# Designing a minibinder against Rpo11

The target is DNA-directed RNA polymerase subunit Rpo11 from Nitrososphaerota.

Target sequence: MNAEVISSEPKEISISVTETDIGVLYIIQHELLKASNVDFAGVIVKHPLTNECWMRINSSSKPLTEVKKSAESAIKMADEFKQLFSSKLG

Starting binder sequence: SKKKKKKEVEEEIEEAEETAEEIIEQLPDDQKKVAKDNFEDLKKRAEKAVEKGADEEELEEALVILYLFLVILFFPLLAAN

The two are predicted to dock like this:
């Protein structure tokens, strides 16, 4: 995984992500769109042959903070799924 | 202030490290070292930003990359089920 913040403005950021399943980026996008202060969250395929993808986020507050929160929320959701499966098997 | 922001970022790095340890423990044994090395590189990047007194934006960028790594590491484990 290679991730870099390509551009960062007060209310808009773009992040380049490579060597990553695009489905993971859609999960982060889904979490971002739950926040009322996120105006836009999109996944952009820049190079389908090289798997370079960009995320662009617009927020009325701090886009970087919203991405971090969304990543934390995604991890928490995954942990809940793990606990659910463990409970079922027990 | 810079002191207060530095402390907050250091705490978030520690939280990310604790989460990384939990995720890496669930990885197949042959993937743990690579994941641990990658996380340490990103952690050191964030720690260097704090140490040099980087501005709030640079610190936040380092944290975002660190947490994105954790998501990308963890979610394929769920998909394998």
């Amino acid at each position: 995984m290679n991730a870099e913040v390509i551009s960062s403005e007060p209310k808009e950021i773009s992040i380049s992500v490579t060597e990553t399943d695009i489905g993971v980026l859609y999960i982060i996008q889904h979490e971002l769109l739950k926040a009322s202060n996120v105006d836009f969250a999109g996944v952009i395929v820049k190079h389908p042959l090289t798997n370079e993808c960009w995320m662009r986020i617009n927020s009325s507050s701090k886009p970087l903070t919203e991405v971090k929160k969304s990543a934390e929320s995604a991890i928490k959701m995954a942990d809940e799924f793990k606990q659910l499966f463990s409970s079922k098997l027990g | 202030s810079k002191k207060k922001k530095k402390k907050e970022v250091e705490e978030e790095i520690e939280e990310a490290e604790e989460t990384a340890e939990e995720i890496i423990e669930q990885l197949p044994d042959d993937q743990k070292k690579v994941a641990k090395d990658n996380f340490e590189d990103l952690k050191k990047r964030a720690e260097k930003a704090v140490e040099k007194g980087a501005d709030e934006e640079e610190l936040e960028e380092a944290l975002v990359i660190l947490y994105l790594f954790l998501v990308i590491l963890f979610f394929p484990l769920l998909a394998a089920n």

All structures and outcomes here are computer predictions, and none comes from an experiment.

## N38A + L68A + V71G

The mutant N38A + L68A + V71G is a far poorer predicted binder than the starting design, which is kept. No reliable pose emerges for it. Originally, the binder's third helix sets Leu68 against target Ile15 and Val67, and Val71 among target Ile28, Ala71, Ala74 and Ile75, while binder Asn38 has no lasting contact. Shrinking both hydrophobic side chains probably hollows out the interface, and glycine may also loosen the helix.

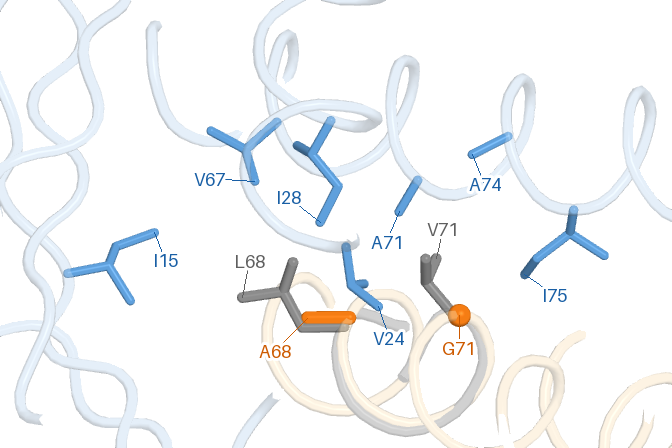
V71G and L68A, laid onto the earlier pose near target Ile15, Ile28, Val67 and Ile75, with old side chains gray, new ones orange and target residues blue. Dashes in these pictures mark polar contacts in a single prediction; the discussion ignores those that don't recur across predictions.

## V71A + I72F

V71A + I72F is superior by the score and becomes the best design so far. Binder Ala71 keeps only target Ile75 from valine's surroundings. Next door, Ile72 lay against target Met1 and Thr20, and Phe72 extends that reach to Val17, Val24 and Leu25. The ring may more than repay the packing lost at 71, although the two changes cannot be judged separately.

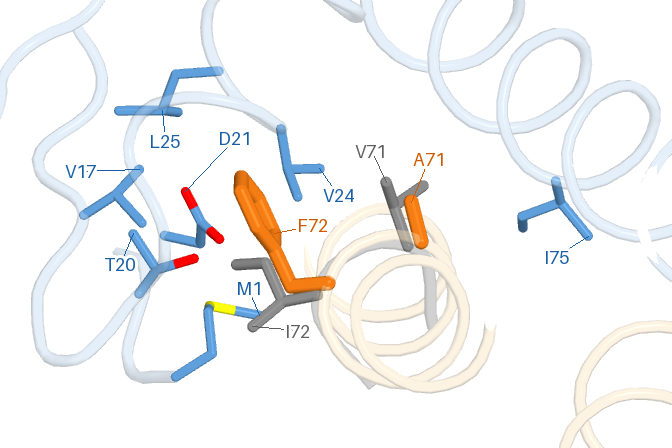
I72F and V71A with target Met1, Val17, Thr20, Val24, Leu25 and Ile75.

## T19I + E56H + I65M

Combining T19I, E56H and I65M gives a poorer predicted binder. Binder positions 19 and 56 only graze target Ile75 and Lys62, respectively, before and after. Met65 adds target Val5 to the strand residues Ala3 and Glu4 that isoleucine touched. These contacts do not explain the decline.

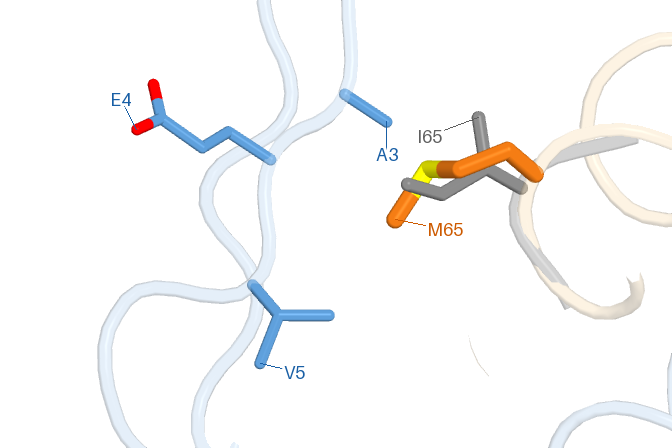
I65M beside target Ala3, Glu4 and Val5.

## Q26R + E56D

Q26R + E56D is inferior by the score. Gln26, on the binder's first helix, rests against target Lys82, and arginine keeps that contact while bringing a positive charge close to another. The shorter binder Asp56 also loses glutamate's faint touch on target Lys62. Either could contribute, with repulsion the more obvious suspect.

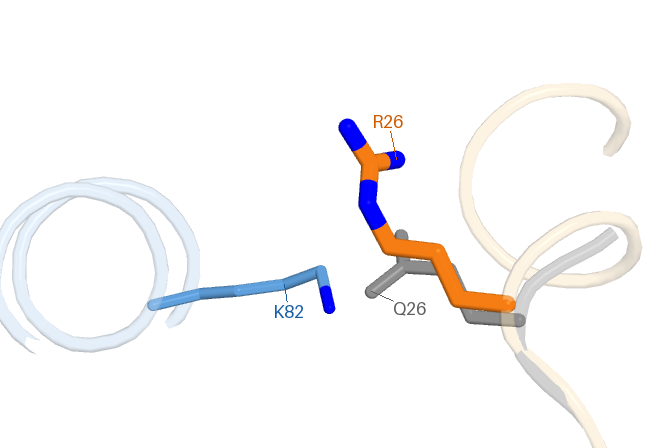
Q26R next to target Lys82.

## I65L + F72V + F75K

With I65L + F72V + F75K, the design is a much poorer predicted binder and has no dependable pose. Beforehand, binder Ile65 touches target Ala3 and Glu4, Phe72 covers the patch around target Val24 and Leu25, and Phe75 lies on target Val24, Ile27, Met77 and Ala78. Removing both rings while putting a charge onto this greasy surface is the likely trouble.

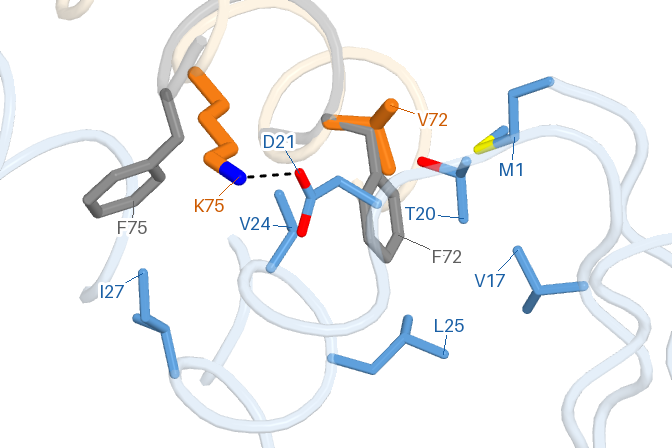
F72V and F75K with target Met1, Val17, Val24, Leu25 and Ile27.

## E21K + I65L

The score is essentially unchanged by E21K + I65L, so the best design so far stands. Binder position 21 has no regular partner with either charge. Leu65 keeps target Ala3 and lets go of Glu4, while binder Leu68 picks up target Ala71. Leucine seems acceptable at 65, which points to the lost rings as the previous mutant's problem.

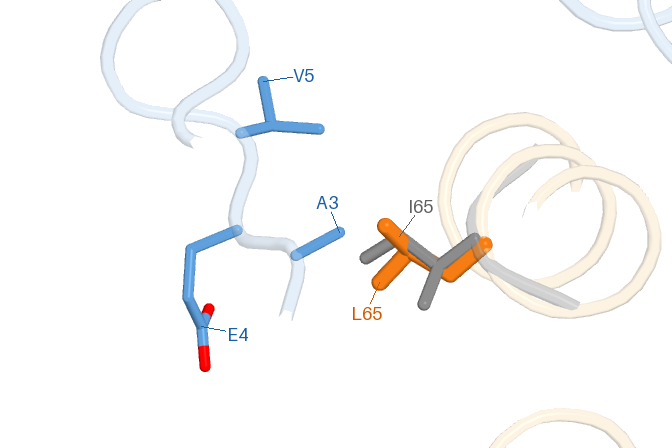
I65L beside target Ala3, Glu4 and Val5.

## E12D + E61L + I65W

E12D + E61L + I65W makes a poorer predicted binder. Binder Asp12 preserves the salt bridge to target Lys68, and Leu61 meets target Val5 and Leu64 just as glutamate did. Trp65 reaches beyond target Ala3 and Glu4 to Ile15, but binder Leu68 loses Ile15 and Phe75 loses target Met77. The bulky indole may be displacing its neighbors more than adding useful packing.

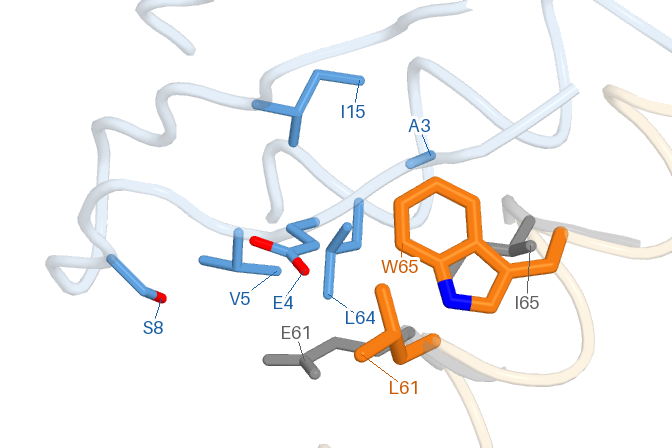
I65W and E61L with target Ala3, Glu4, Val5, Ile15 and Leu64.

## N38D + I65L + F74K

The mutant N38D + I65L + F74K is a better predicted binder, and all three changes are carried forward. Binder Phe74 lay over target Ala78, Asp79 and Lys82, a largely charged spot. Lys74 still leans on Ala78 and now forms a salt bridge with Asp79. This is the most plausible source of the gain, though it is not isolated: binder position 38 still has no stable contact, and Leu65 again touches just target Ala3.

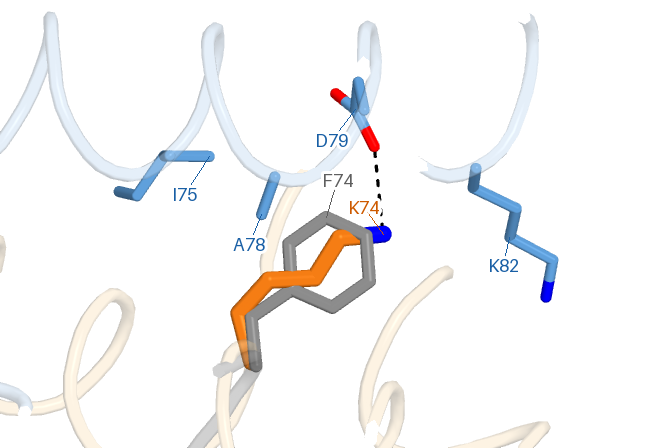
F74K with target Ile75, Ala78, Asp79 and Lys82.

## L63I + L70T

By the score, L63I + L70T is inferior. Binder Ile63 meets target Lys68 as leucine did, and Thr70 sits more fully on target Ile75 than Leu70 did. However, binder Glu60 loses its packing and salt bridge with Lys68. Both new residues branch at the beta carbon, which helices tend to dislike, so a subtle disturbance of the third helix is possible.

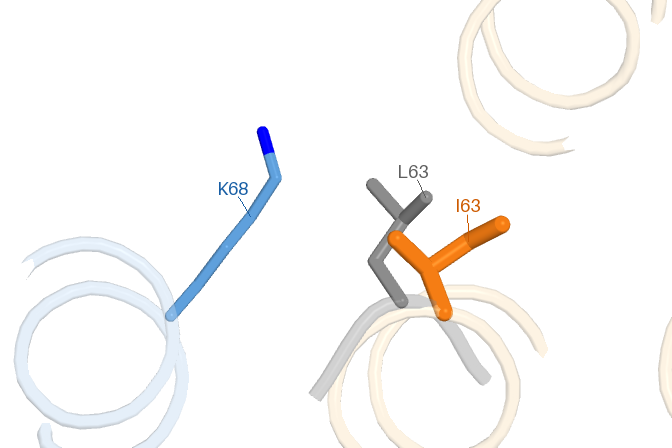
L63I against target Lys68.

## E12Q + F72I + K74F

A poorer predicted binder results from E12Q + F72I + K74F. Binder Gln12 offers target Lys68 a hydrogen bond in place of a salt bridge, and Glu60 loses its own bridge to that lysine. Ile72 no longer reaches target Val17, while Phe74 returns to target Ala78, Asp79 and Lys82 without lysine's pairing to Asp79. Weaker charge complementarity may account for much of the decline.

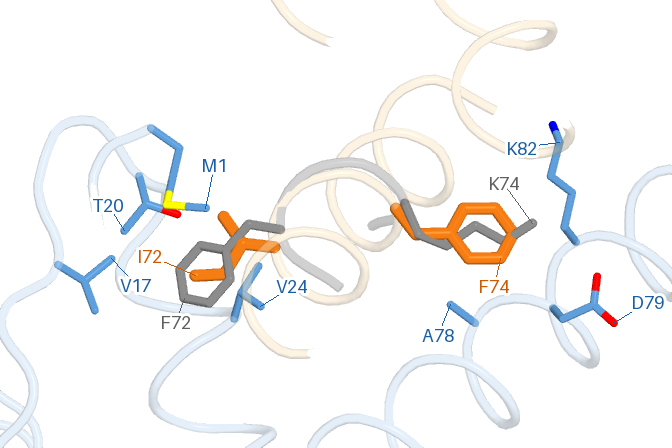
F72I and K74F with target Met1, Val17, Val24, Ala78, Asp79 and Lys82.

## K6E + E15K + F69A

K6E + E15K + F69A comes out inferior by the score. Binder positions 6 and 15 have no persistent target contact before or after their charge reversals. Phe69 rested on target Met1, which alanine hardly reaches. Elsewhere, binder Asp38 gains a hydrogen bond to the Met1 backbone, and Glu60 leaves target Lys68 and its packing on Thr65 for a salt bridge with Lys62. The cost cannot be pinned on any one change.

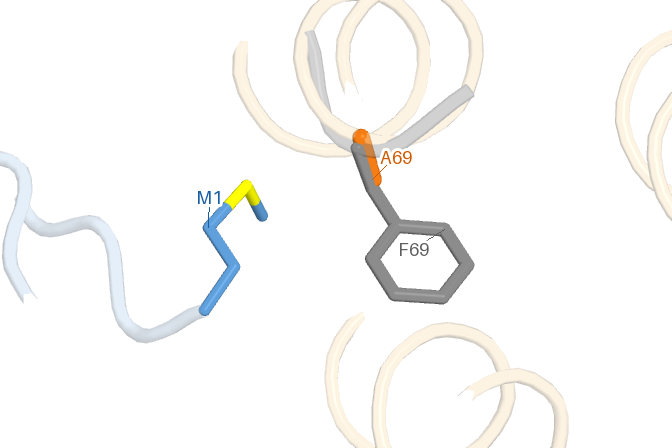
F69A near target Met1.

## K5R + E60R

The pair K5R + E60R yields a poorer predicted binder. Binder position 5 stays clear of the target, but Glu60 had packed against target Leu64, hydrogen bonded to Thr65 and paired with Lys68. Arg60 loses those polar links and lies close to the like-charged target Lys62, whose salt bridge with binder Glu56 also disappears. A positive side chain seems ill suited to this lysine-flanked site.

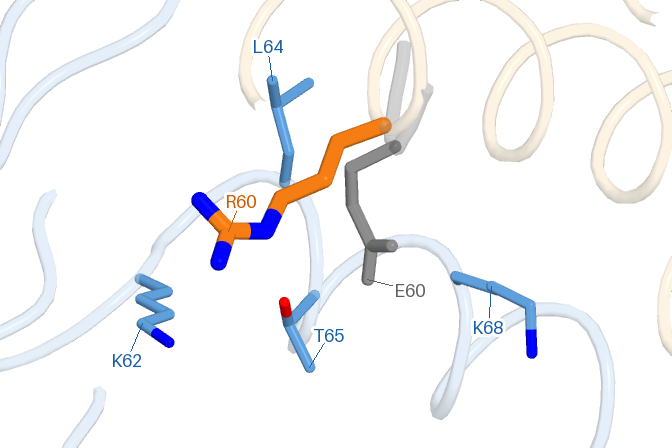
E60R among target Lys62, Leu64, Thr65 and Lys68.

## L68I + P76A + A79N

L68I + P76A + A79N is superior by the score and takes over as the best design so far. Binder Ile68 keeps target Ile28 and Val67 while trading Ile15 for Met1. Asn79 hydrogen bonds to target Asp21, where alanine had no partner. Position 76 has no steady contact either way, but removing proline may regularize the end of the binder's helix.

Binder Asp38, Arg45 and Glu60 also gain hydrogen bonds to the target backbone at Met1, Ala3 and Thr65, respectively, although the salt bridges from binder Glu56 and Glu60 are lost. The benefit may come from this broader resettling.

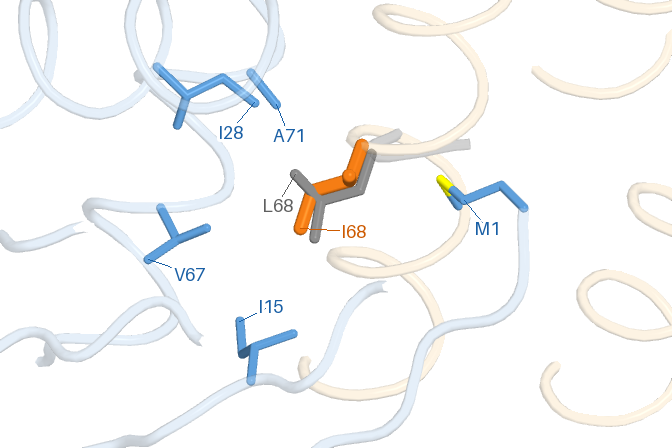
L68I with target Met1, Ile15, Ile28, Val67 and Ala71.

## E57K + L65F + F75H

The mutant E57K + L65F + F75H is a poorer predicted binder. Binder Lys57 retains the hydrogen bond to target Ser8, and Phe65, like tryptophan earlier, extends to target Ile15. His75 keeps target Val24 and Ala78 and hydrogen bonds to the Ala74 backbone, but gives up phenylalanine's packing on Ile27 and Phe81. That bond is probably a poor exchange for hydrophobic coverage, and bulk at 65 may add to the cost.

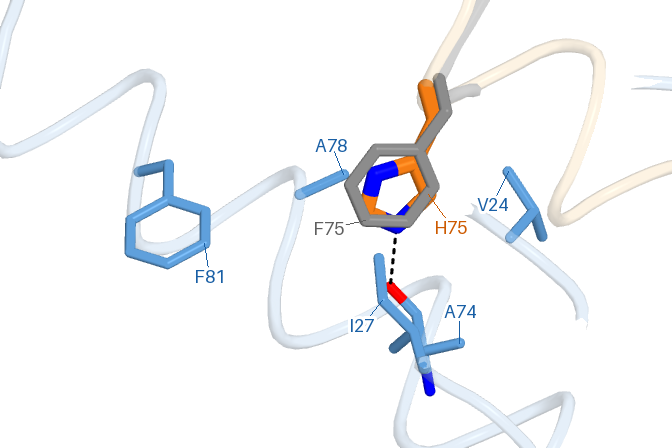
F75H with target Val24, Ile27, Ala74, Ala78 and Phe81.

## L42M + F72N

L42M + F72N is about level by the score and is not adopted. Position 42, on the binder's second helix, only brushes the target's N-terminus with either residue. In the current pose, binder Phe72 touches just target Met1 and Thr20. Asn72 keeps Met1 and hydrogen bonds to Thr20, while binder Arg45 gains a bond to target Asn2. Polar contacts can apparently stand in for the ring here.

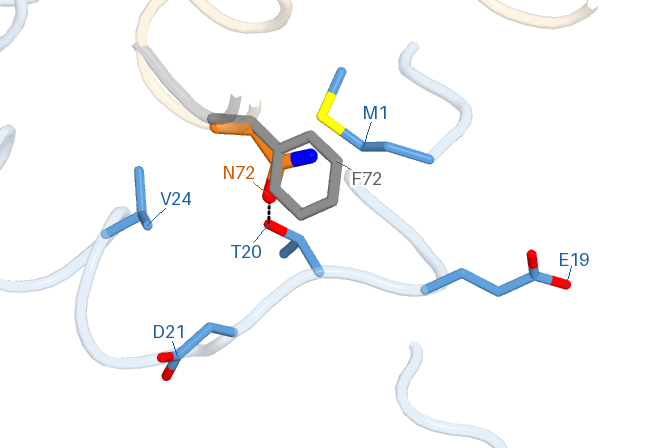
F72N with target Met1, Glu19, Thr20, Asp21 and Val24.

## E57Y + K74L

E57Y + K74L is far inferior by the score. Binder Tyr57 forfeits the hydrogen bond to target Ser8 and merely skims Leu64. Leu74 keeps lysine's packing on target Ile75 and Ala78 but cannot pair with Asp79, and binder Phe75 slips off target Phe81. Losing polar anchors at both ends of the binding helix may be why the drop is so large.

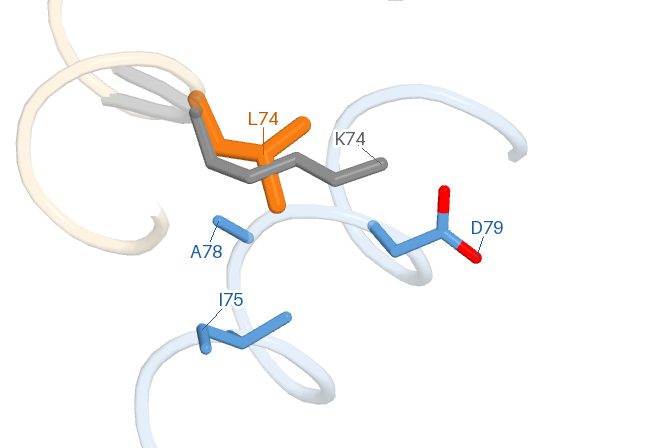
K74L with target Ile75, Ala78 and Asp79.

## L63V + K74E

L63V + K74E is neither a better nor a poorer predicted binder, and the best design so far stays. Binder Val63 settles against target Lys68, which leucine only grazed. Glu74 sits near the like-charged target Asp79 but replaces the lost salt bridge with one to Lys82. With both charges on offer, this site seems to reward a pairing of either sign. Binder Phe75 again loses target Phe81, so that loss alone is unlikely to explain the previous drop.

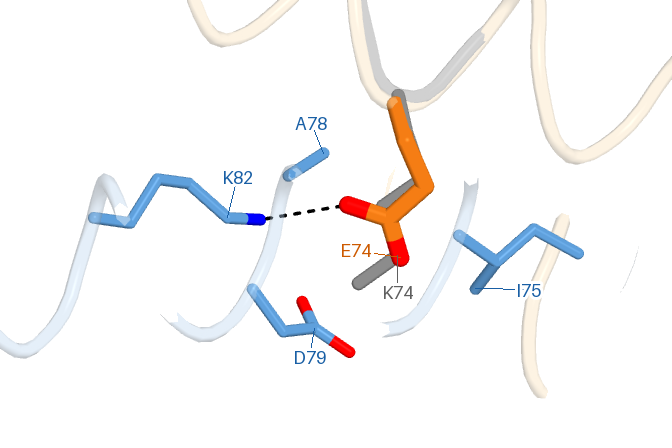
K74E with target Ile75, Ala78, Asp79 and Lys82.

## E60V + F75W

Introducing E60V + F75W leaves a poorer predicted binder. Binder Val60 keeps target Leu64 but cannot make glutamate's hydrogen bonds to Thr65. Trp75 retains most of phenylalanine's partners, adds target Met77 and hydrogen bonds to the Ala74 backbone. Since that site remains well covered, the loss at 60 is the more visible explanation, though the larger ring may also fit less comfortably.

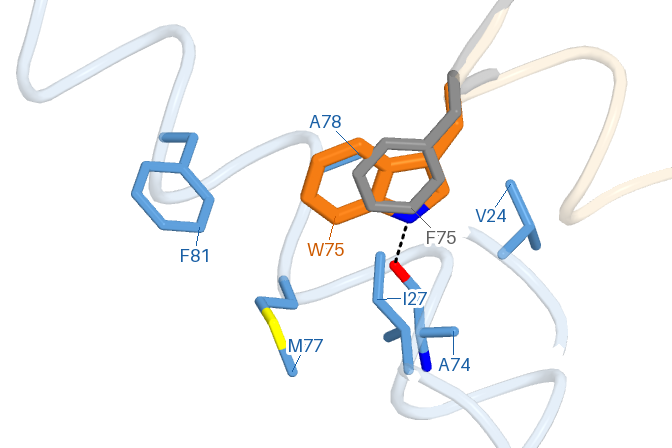
F75W with target Val24, Ile27, Ala74, Met77, Ala78 and Phe81.

## D30S + F69A

D30S + F69A is a better predicted binder and is kept. Binder position 30 has no consistent target contact with either residue, and Ala69 again all but releases target Met1. Binder Phe72 shifts from target Thr20 to Glu19, and Glu60 loses some of its hold on target Thr65. The contacts offer no clear reason for the gain. F69A appeared earlier in an inferior mutant, so that result may have reflected the accompanying charge reversals or the different background.

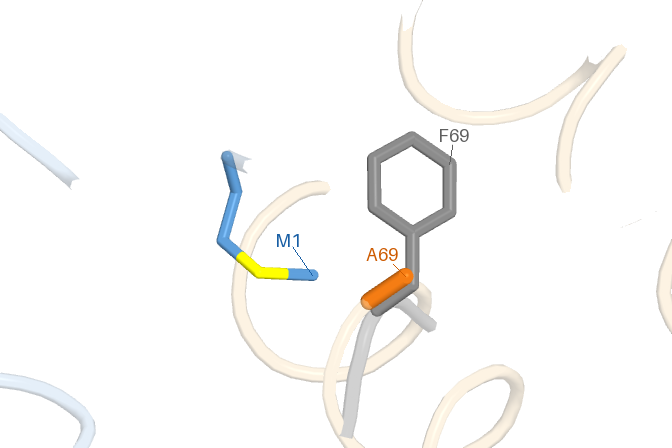
F69A near target Met1.

## What the predictions favor against Rpo11

This last mutant is the best design overall, with a confidently modelled interface, and is a far better predicted binder than the start. It carries D30S + N38D + I65L + L68I + F69A + V71A + I72F + F74K + P76A + A79N.

Final binder sequence: SKKKKKKEVEEEIEEAEETAEEIIEQLPDSQKKVAKDDFEDLKKRAEKAVEKGADEEELEEALVLLYIALAFLKFALLNAN

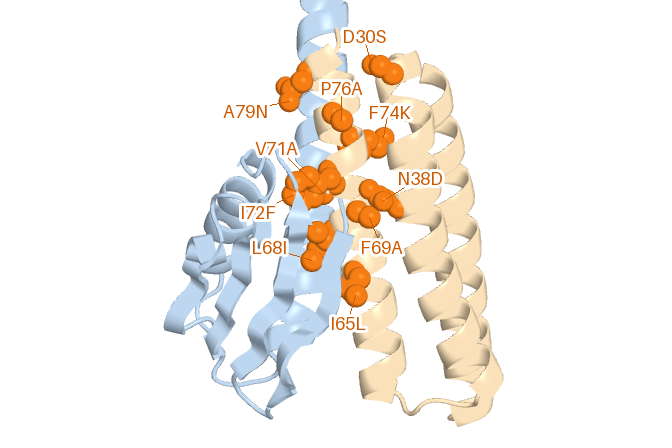
The final complex, with the target pale blue, the binder pale orange and side chains that differ from the start as orange spheres.

The predictions favor a hydrophobic face on the binder's third helix. Val64 lies on target Leu64 and Val67, Leu65 on the strand from Ala3 to Val5, Ile68 on Ile15 and Ile28, and Leu78 on Phe81. Medium-sized aliphatic residues suit 65 and 68. Phenylalanine is preferred at 75, over target Val24, Ile27 and Ala78, and it serves well at 72, over Met1, Val17, Val24 and Leu25, although asparagine is tolerated there. Alanine suffices at binder positions 69 and 71.

Around that face, the models favor matched polar partners. Binder Glu12 pairs with target Lys68, Glu60 hydrogen bonds to Thr65, and position 57 needs a side chain able to bond to Ser8. Binder position 74 does best with a charge, either lysine for target Asp79 or glutamate for Lys82. From the binder's second helix, Asp38 and Arg45 hold the target backbone at Met1 and Ala3.

The features to avoid, all seen in mutants with several changes, are shrinking binder positions 68 and 71 together, lysine or histidine at 75, large rings at 65, and arginine at 26 or 60 beside the target's lysines. Hydrophobic replacements for the polar anchors at 57, 60 and 74 also accompany weaker predicted binding.